# Editing a minibinder against the molybdenum cofactor biosynthesis protein MoaE

A tyrosine in a loop of MoaE, a molybdenum cofactor biosynthesis protein from Nocardiaceae, marked the site approached by a 66-residue minibinder. All structures and effects described here were computed predictions about the interface, and none was measured.

Target sequence: MGEVDTVLHSDEKTNGSESRAADVRVAVTSDELSVEAAIEWATLPRCGALVTFTGVVREYSKDIAGLRADGVVAIDYQSYESAARGRLLEIAEVAQRRWPGIGRIALLHRIGSVAVGEASVLVCVSSGHRVDAFLAAQFCIDVLKACVPVWKLEQRAAAQSWVESGVQIETVEQAASQWSPLTCGVAS

Starting binder: QEIKAKYGDNEMTLKIKEKRDKLLYLEGIAKINGQDLRVKAIADEQGKIKWAEFKDKDDKEVPVPQ

A model of the two together, with the target as the first chain:
């Protein structure tokens, strides 16, 4: 039962602002991520499509040269939580503007120790039709990976090491402006 | 607790909000080009900033060269 953060601006009757804020759920949490709960929350009568993406911890990693390093048992995710949550919210808001047909968006990132096979990030997008759901979900995860300030400490049996990417963390604006489903260079 | 930190050509004094897993989580106010900006930053144990975010009074991110 981690903290789920929903941004509410006001109770005033501005159609777009009020309804769009209630349609976003972002969190940075130490709790396990529930795909089922995200699907249930994002399911709306007006939405015929729903796409989820789950980032799962693997038993290996690759360094900047592409060389495989085995033996990962867990990753400890560190983040400036309030800044990370703010960037998740900004990503969701950009996605809502780019695809007005989106119903709901959930962007959840786990922090702390995450074992191999467990989810570290969850994206869930519902929309009226599938093209928007796929594009928006891909956009959200691609931009999240480029701009959300998360550091990974890989844990192996008797050792641990920071993951060094060599890539500067971007602002949401930078990452979103460069994004394309065909040619996005965001590392994964 | 506070530390002096350097980011690009800028020096600032930031409060240690939290120490976790050999990282310092910093926050505070820095005057940059005559403007007070709210700062969130992460530094290593030696105080070297690895990441920083600067926002103005309207909560808009302000680019600061690193």
């Amino acid at each position: 039962m981690g903290e789920v953060d929903t941004v509410l601006h006001s109770d005033e009757k501005t159609n777009g602002s009020e309804s769009r804020a209630a349609d976003v759920r972002v969190a940075v949490t130490s709790d396990e991520l529930s795909v089922e709960a995200a699907i249930e929350w994002a399911t709306l009568p007006r939405c015929g499509a729903l796409v989820t993406f789950t980032g799962v911890v693997r038993e290996y990693s690759k360094d900047i040269a592409g060389l495989r390093a085995d033996g990962v048992v867990a990753i400890d995710y560190q983040s400036y939580e309030s800044a990370a949550r703010g960037r998740l919210l900004e990503i969701a808001e950009v996605a809502q503007r780019r695809w007005p047909g989106i119903g709901r968006i959930a962007l959840l990132h786990r922090i702390g120790s995450v074992a191999v096979g467990e989810a570290s990030v969850l994206v869930c997008v519902s929309s009226g039709h599938r093209v928007d759901a796929f594009l928006a979900a891909q956009f959200c995860i691609d931009v999240l990976k480029a701009c959300v300030p998360v550091w990974k400490l890989e844990q192996r049996a008797a050792a641990q090491s920071w993951v060094e990417s060599g890539v500067q963390i971007e602002t949401v604006e930078q990452a979103a402006s460069q994004w394309s489903p065909l040619t996005c260079g965001v590392a994964s | 607790q506070e530390i002096k930190a350097k980011y690009g050509d800028n020096e600032m004094t930031l409060k240690i909000k939290e120490k976790r897993d050999k990282l310092l989580y910093l926050e505070g106010i820095a005057k940059i080009n005559g403007q007070d900006l709210r700062v969130k930053a992460i530094a290593d144990e030696q105080g070297k900033i690895k990441w920083a975010e600067f926002k103005d009074k309207d909560d808009k991110e302000v680019p600061v060269p690193q």

That tyrosine, the target's Tyr80, lay against Tyr25, Lys40, Ile42 and Trp51 on the binder's strands. The target also offered Trp151, Trp162, the polar Gln78 and the charged Asp76, Glu81 and Arg87. Below, residues numbered up to 66 belong to the binder and all higher numbers to the target. Each step modified the running best, initially the starting binder.

## Step 1: Leu26→Gly, Lys40→Leu, Ala41→Gln, Trp51→Leu

All four original residues met the target's Tyr80, Leu26 through a backbone hydrogen bond and Ala41 only marginally. Lys40 also hydrogen-bonded to Ser82, while Trp51 rested against Ala83, Pro149, Trp151 and Ile169. The predicted effect was strongly negative, and the variant could not be placed reliably. Shrinking the broad indole was a plausible cause, though the edits were not separated.

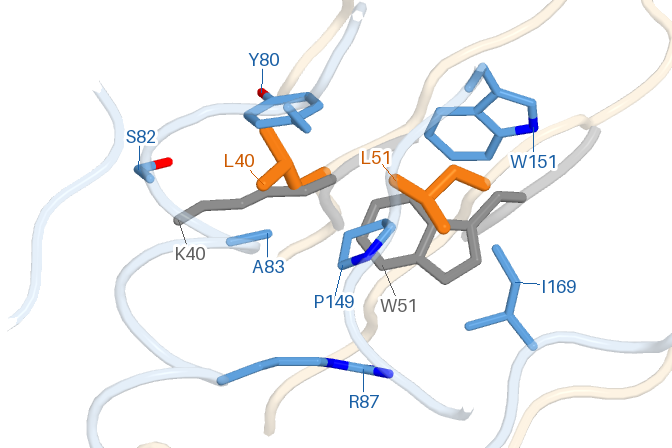
Trp51→Leu and Lys40→Leu laid onto the earlier pose, with old side chains gray, new ones orange and target residues, including Tyr80 and Trp151, blue. Dashes in these pictures mark polar contacts in a single prediction; some don't hold up in repeat predictions, and the text doesn't count them.

## Step 2: Asp21→Lys

Asp21, in a binder loop, hydrogen-bonded to the target's Gln78 and sat near the similarly charged Asp76. Computed binding went up sharply, making this the running best. Lys21 formed a salt bridge with Asp76 and still leaned on Gln78. Turning repulsion into attraction probably outweighed the lost hydrogen bond.

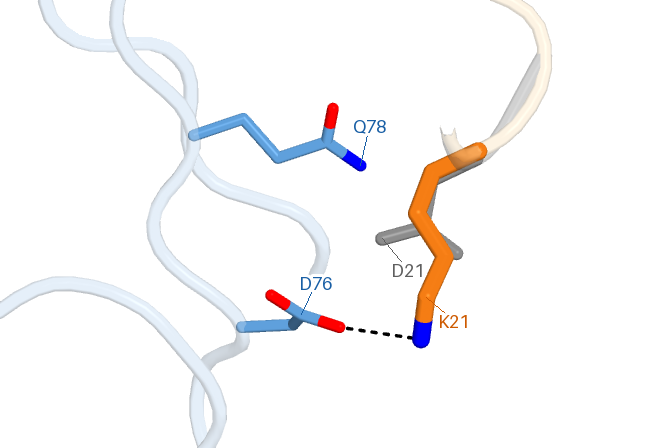
Asp21→Lys beside the target's Asp76 and Gln78.

## Step 3: Leu26→Arg, Glu61→Gln, Pro63→Gln, Gln66→Ala

Leu26 bonded to Tyr80 through the backbone, and Glu61 paired with Arg87 while touching Thr171. Pro63 had no steady partner, and Gln66 grazed Gln168. The modelled interaction became much weaker. The backbone bond survived and Gln63 gained a hydrogen bond to Gln174, but Gln61 lost the salt bridge, perhaps the costliest of the changes.

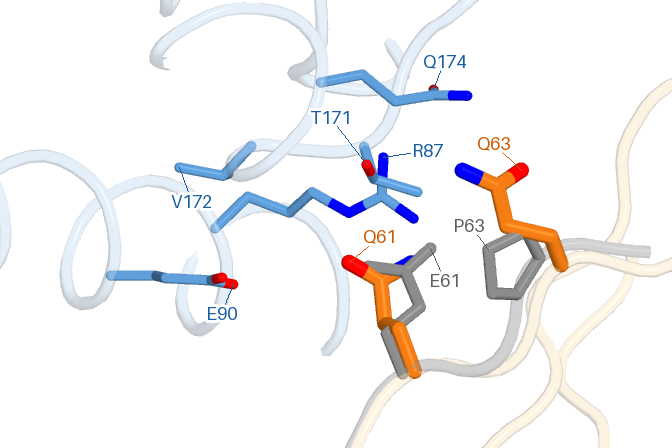
Glu61→Gln and Pro63→Gln near the target's Arg87, Thr171 and Gln174.

## Step 4: Arg20→Leu

The strand residue Arg20 hydrogen-bonded to the backbone of the target's Ser79 and formed a salt bridge with Glu81. Its replacement was predicted to destabilize the complex. Leucine settled against Gln78, which apparently did not repay the loss of those polar links.

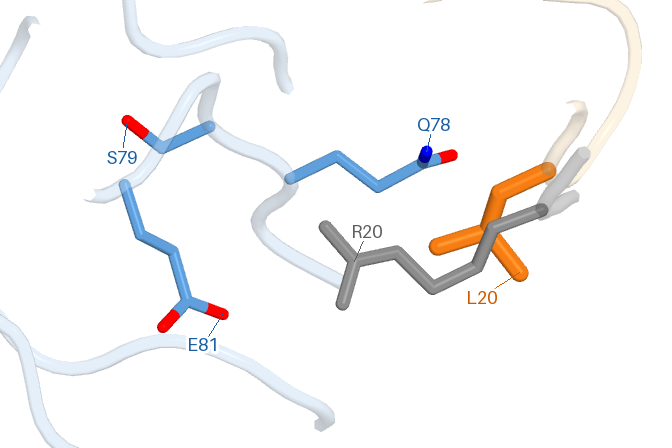
Arg20→Leu with the target's Gln78, Ser79 and Glu81.

## Step 5: Glu27→Asp, Lys40→Ile, Ala41→Ser, Glu61→Asp

Glu27 and Ala41 brushed Tyr80, Lys40 engaged Tyr80 and Ser82, and Glu61 paired with Arg87. Computed binding fell steeply. Ile40 kept only the Tyr80 contact, while Asp61 lost the salt bridge and lay near the target's Glu90. The shorter acid may have traded attraction for repulsion, although its share of the loss was not isolated.

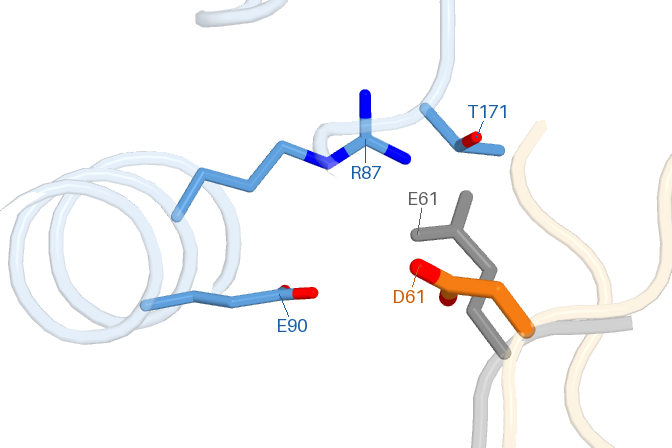
Glu61→Asp among the target's Arg87, Glu90 and Thr171.

## Step 6: Glu53→Gln

Glu53, on a binder strand, made its own salt bridge with the target's Arg87. The predicted effect was about neutral, and the edit was not kept. Gln53 only skimmed Ala83 and Arg87, suggesting that this ion pair contributed little, as is common when water competes for the charges.

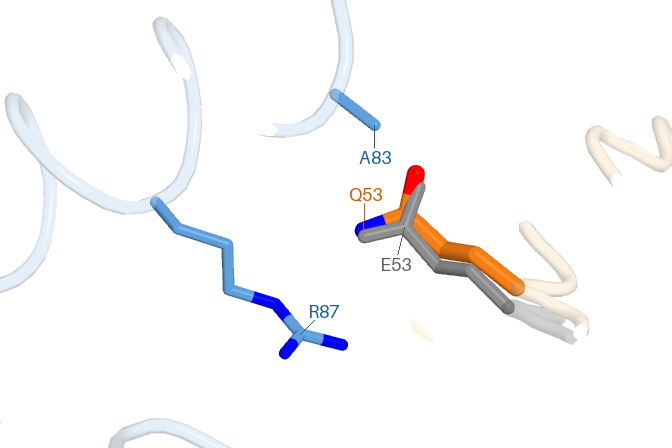
Glu53→Gln beside the target's Ala83 and Arg87.

## Step 7: Lys21→Ser, Gly34→Asn, Glu53→Phe, Glu61→Asp

Lys21 paired with Asp76, and Glu53 and Glu61 with Arg87, whereas Gly34 had no lasting contact. Together the edits were predicted to destabilize the complex severely. No dependable binding arrangement emerged, so disruption of charge pairing at both patches remained only a possible explanation.

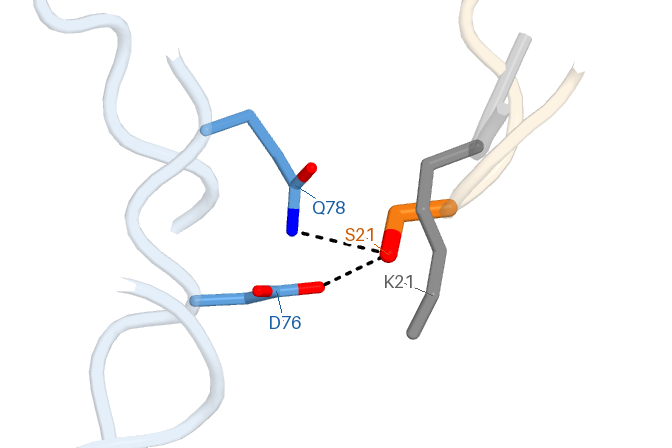
Lys21→Ser with the target's Asp76 and Gln78.

## Step 8: Lys40→Leu

Lys40 extended from a strand to lie against the target's Tyr80 and hydrogen-bond to Ser82. The modelled interaction grew stronger, and Leu40 joined Lys21 in the running best. Leucine kept the ring contact without the hydrogen bond, probably covering Tyr80 without the cost of partly burying a charge. Its companions in step 1 had evidently masked a useful edit.

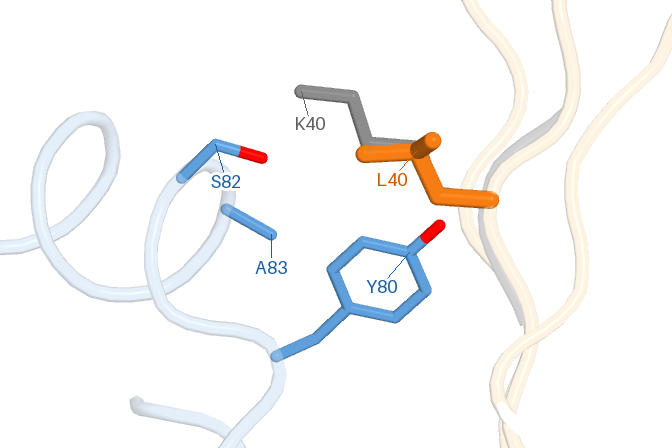
Lys40→Leu near the target's Tyr80, Ser82 and Ala83.

## Step 9: Leu40→Tyr

Leu40 touched only Tyr80 on the target. With tyrosine there, computed binding dropped markedly. Tyr40 reached both Tyr80 and Ala83, and the binder's Glu27 gained a hydrogen bond to Tyr80, so the contacts did not explain the loss. The bulkier, rigid ring may have fitted poorly.

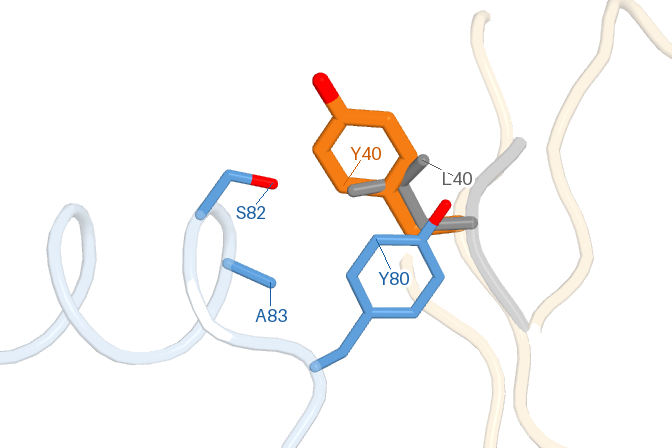
Leu40→Tyr near the target's Tyr80, Ser82 and Ala83.

## Step 10: Lys21→Arg

Lys21 now lay along the target's Gln78 and Trp162 while pairing with Asp76. This conservative edit had a negative predicted effect. Arginine retained the salt bridge but no longer rested on Trp162, and the binder's Arg20 lost a hydrogen bond to Gln78. Shape seemed to matter alongside charge.

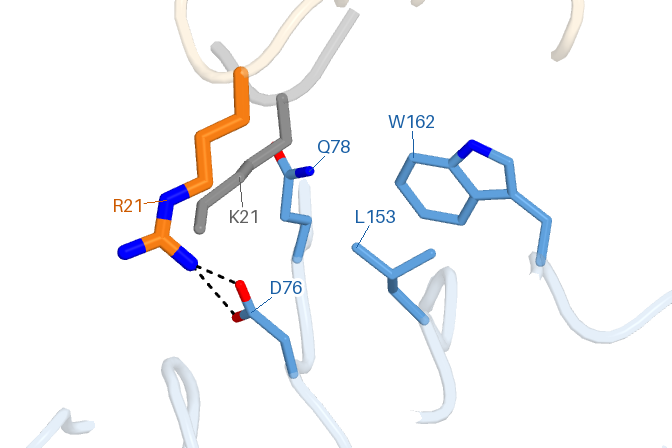
Lys21→Arg with the target's Asp76, Gln78, Leu153 and Trp162.

## Step 11: Trp51→Met

From its strand, Trp51 spanned the target's Tyr80, Ala83, Pro149, Trp151 and Ile169. The modelled interaction weakened greatly, and the binder's position became uncertain. A slender, flexible chain presumably could not cover this wide nonpolar patch, consistent with the result involving leucine in step 1.

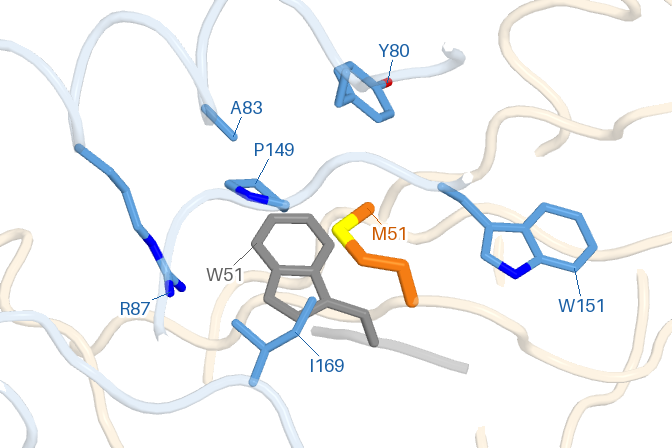
Trp51→Met amid the target's Tyr80, Pro149, Trp151 and Ile169.

## Step 12: Glu61→His

The loop residue Glu61 paired with Arg87 and touched Thr171, with the target's Glu90 close by. Histidine was predicted to destabilize the complex substantially. It made only glancing contact with Arg87 and Glu90, and the binder's Arg20 and Lys21 both lost contacts with Gln78. As with glutamine and aspartate earlier, the salt bridge vanished, suggesting that it required both negative charge and reach.

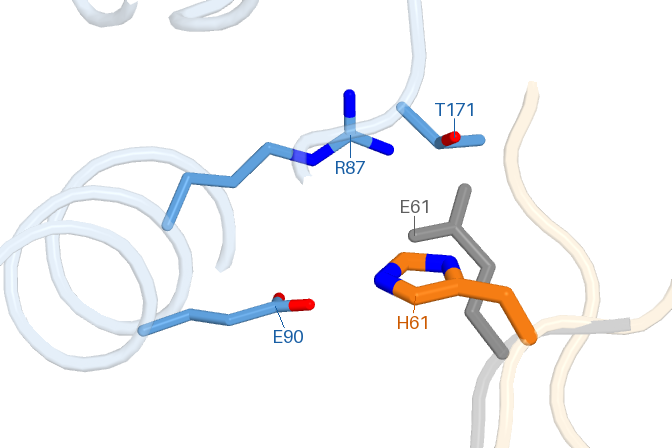
Glu61→His among the target's Arg87, Glu90 and Thr171.

## Step 13: Lys21→Gly, Ala41→Gly, Ile42→Leu, Gln66→Leu

Lys21 engaged Asp76, Gln78 and Trp162, and Ala41 grazed Tyr80. Ile42 lay against Tyr80 and Trp151, while Gln66 now hydrogen-bonded to Gln168. Computed binding went far down. Gly21 had no steady contact, Leu42 kept only Trp151, and Leu66 scarcely met Gln168. Losing the Asp76 pairing probably contributed, though no edit could be singled out.

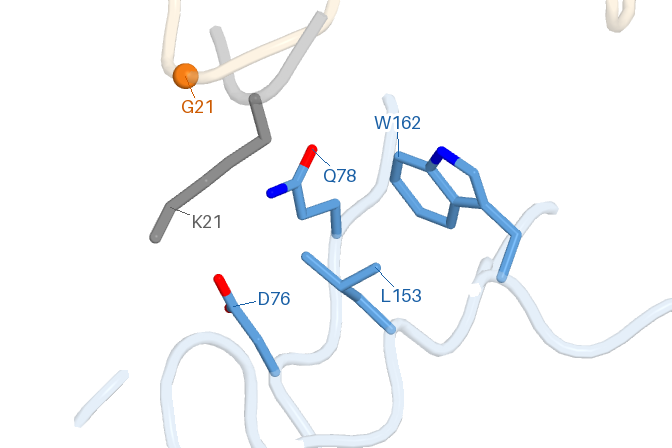
Lys21→Gly with the target's Asp76, Gln78 and Trp162.

## Step 14: Arg20→Met, Lys21→Glu, Tyr25→Met, Gln66→Ser

Arg20 and Lys21 paired with Glu81 and Asp76, respectively. Tyr25 touched Tyr80 and, like Arg20, hydrogen-bonded to Gln78, while Gln66 bonded to Gln168. A large negative effect was predicted. Met25 still met Tyr80, but those polar links disappeared and Glu21 faced Asp76. Renewed repulsion was likely one of several costs.

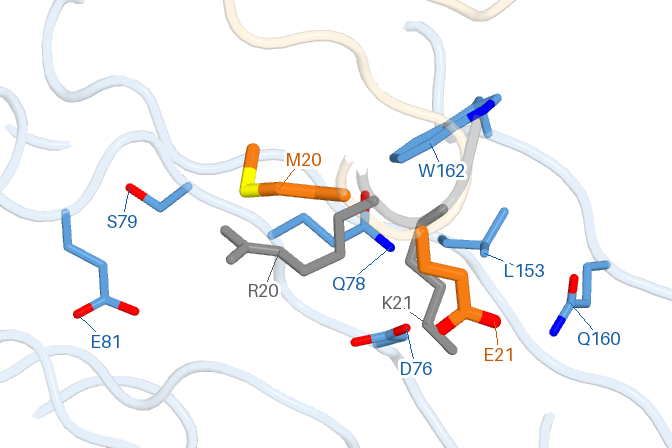
Lys21→Glu and Arg20→Met near the target's Asp76, Gln78, Ser79 and Glu81.

## Step 15: Lys22→Asp, Tyr25→Phe, Ile42→Val, Pro63→Val

The loop residues Lys22 and Pro63 lacked steady partners. Tyr25 bonded to Gln78 and touched Tyr80, and Ile42 met Tyr80 and Trp151. The set was predicted to stabilize the complex and became the running best. Asp22 lay against Trp162 and hydrogen-bonded to it, Phe25 covered Ser79 and Tyr80, Val42 retained both aromatic neighbours, and Val63 brushed Thr171 and Gln174. Engaging Trp162 while preserving nonpolar packing may have helped, but the gain belonged to the group.

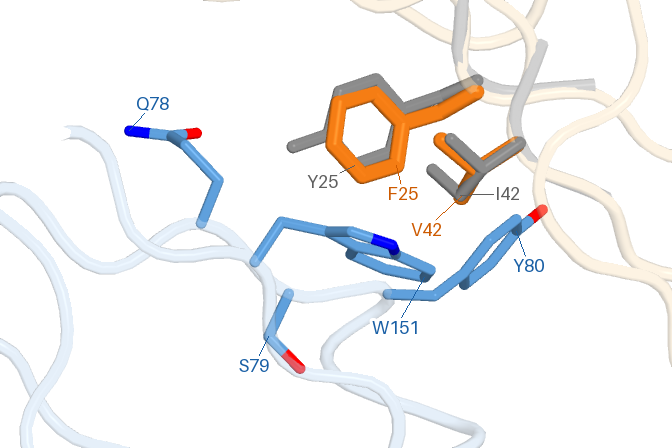
Tyr25→Phe and Ile42→Val with the target's Gln78, Ser79, Tyr80 and Trp151.

## Step 16: Leu26→Met

Leu26 held the target's Tyr80 through a backbone hydrogen bond. Computed binding was essentially unchanged, and leucine stayed. Methionine made the same bond, as expected for a contact that did not use the side chain.

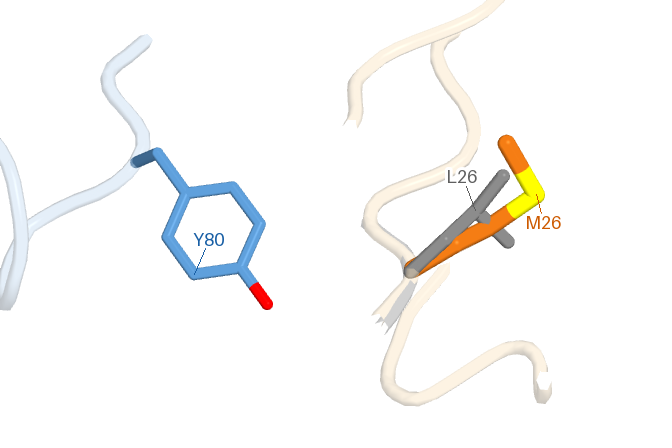
Leu26→Met beside the target's Tyr80.

## The final design

The best design came from step 15 and carried Asp21→Lys, Lys22→Asp, Tyr25→Phe, Lys40→Leu, Ile42→Val and Pro63→Val. Its modelled interaction was far stronger than the starting binder's, and its interface was predicted with confidence.

Final binder: QEIKAKYGDNEMTLKIKEKRKDLLFLEGIAKINGQDLRVLAVADEQGKIKWAEFKDKDDKEVVVPQ

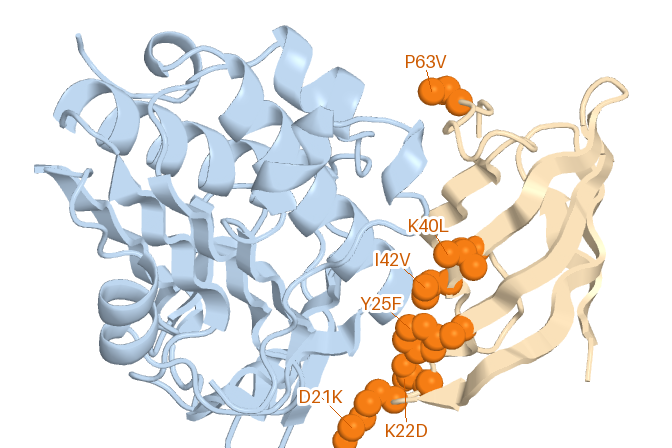
The final complex, with the target pale blue, the binder pale orange and side chains that differ from the start as orange spheres.

## What the predictions favored

The predictions favored a nonpolar surface around the target's Tyr80, with the binder's Trp51 spanning the patch toward Trp151 and Ile169, and a medium-sized leucine at position 40. Phe25 and Val42 suited this surface, and Asp22 suited Trp162, though these were supported only as a group. Position 26 supplied a backbone hydrogen bond and accepted leucine or methionine.

Around this core, the preferred polar residues were Lys21 opposite Asp76, Arg20 beside Gln78 and Ser79, and Glu61 reaching Arg87, whereas the charge of Glu53 appeared dispensable. The models argued against an acid at 21 and, less strongly, arginine there or leucine at 20. They also disfavored tyrosine at 40, a smaller side chain at 51, and any tested replacement at 61, each of which gave up the pairing with Arg87.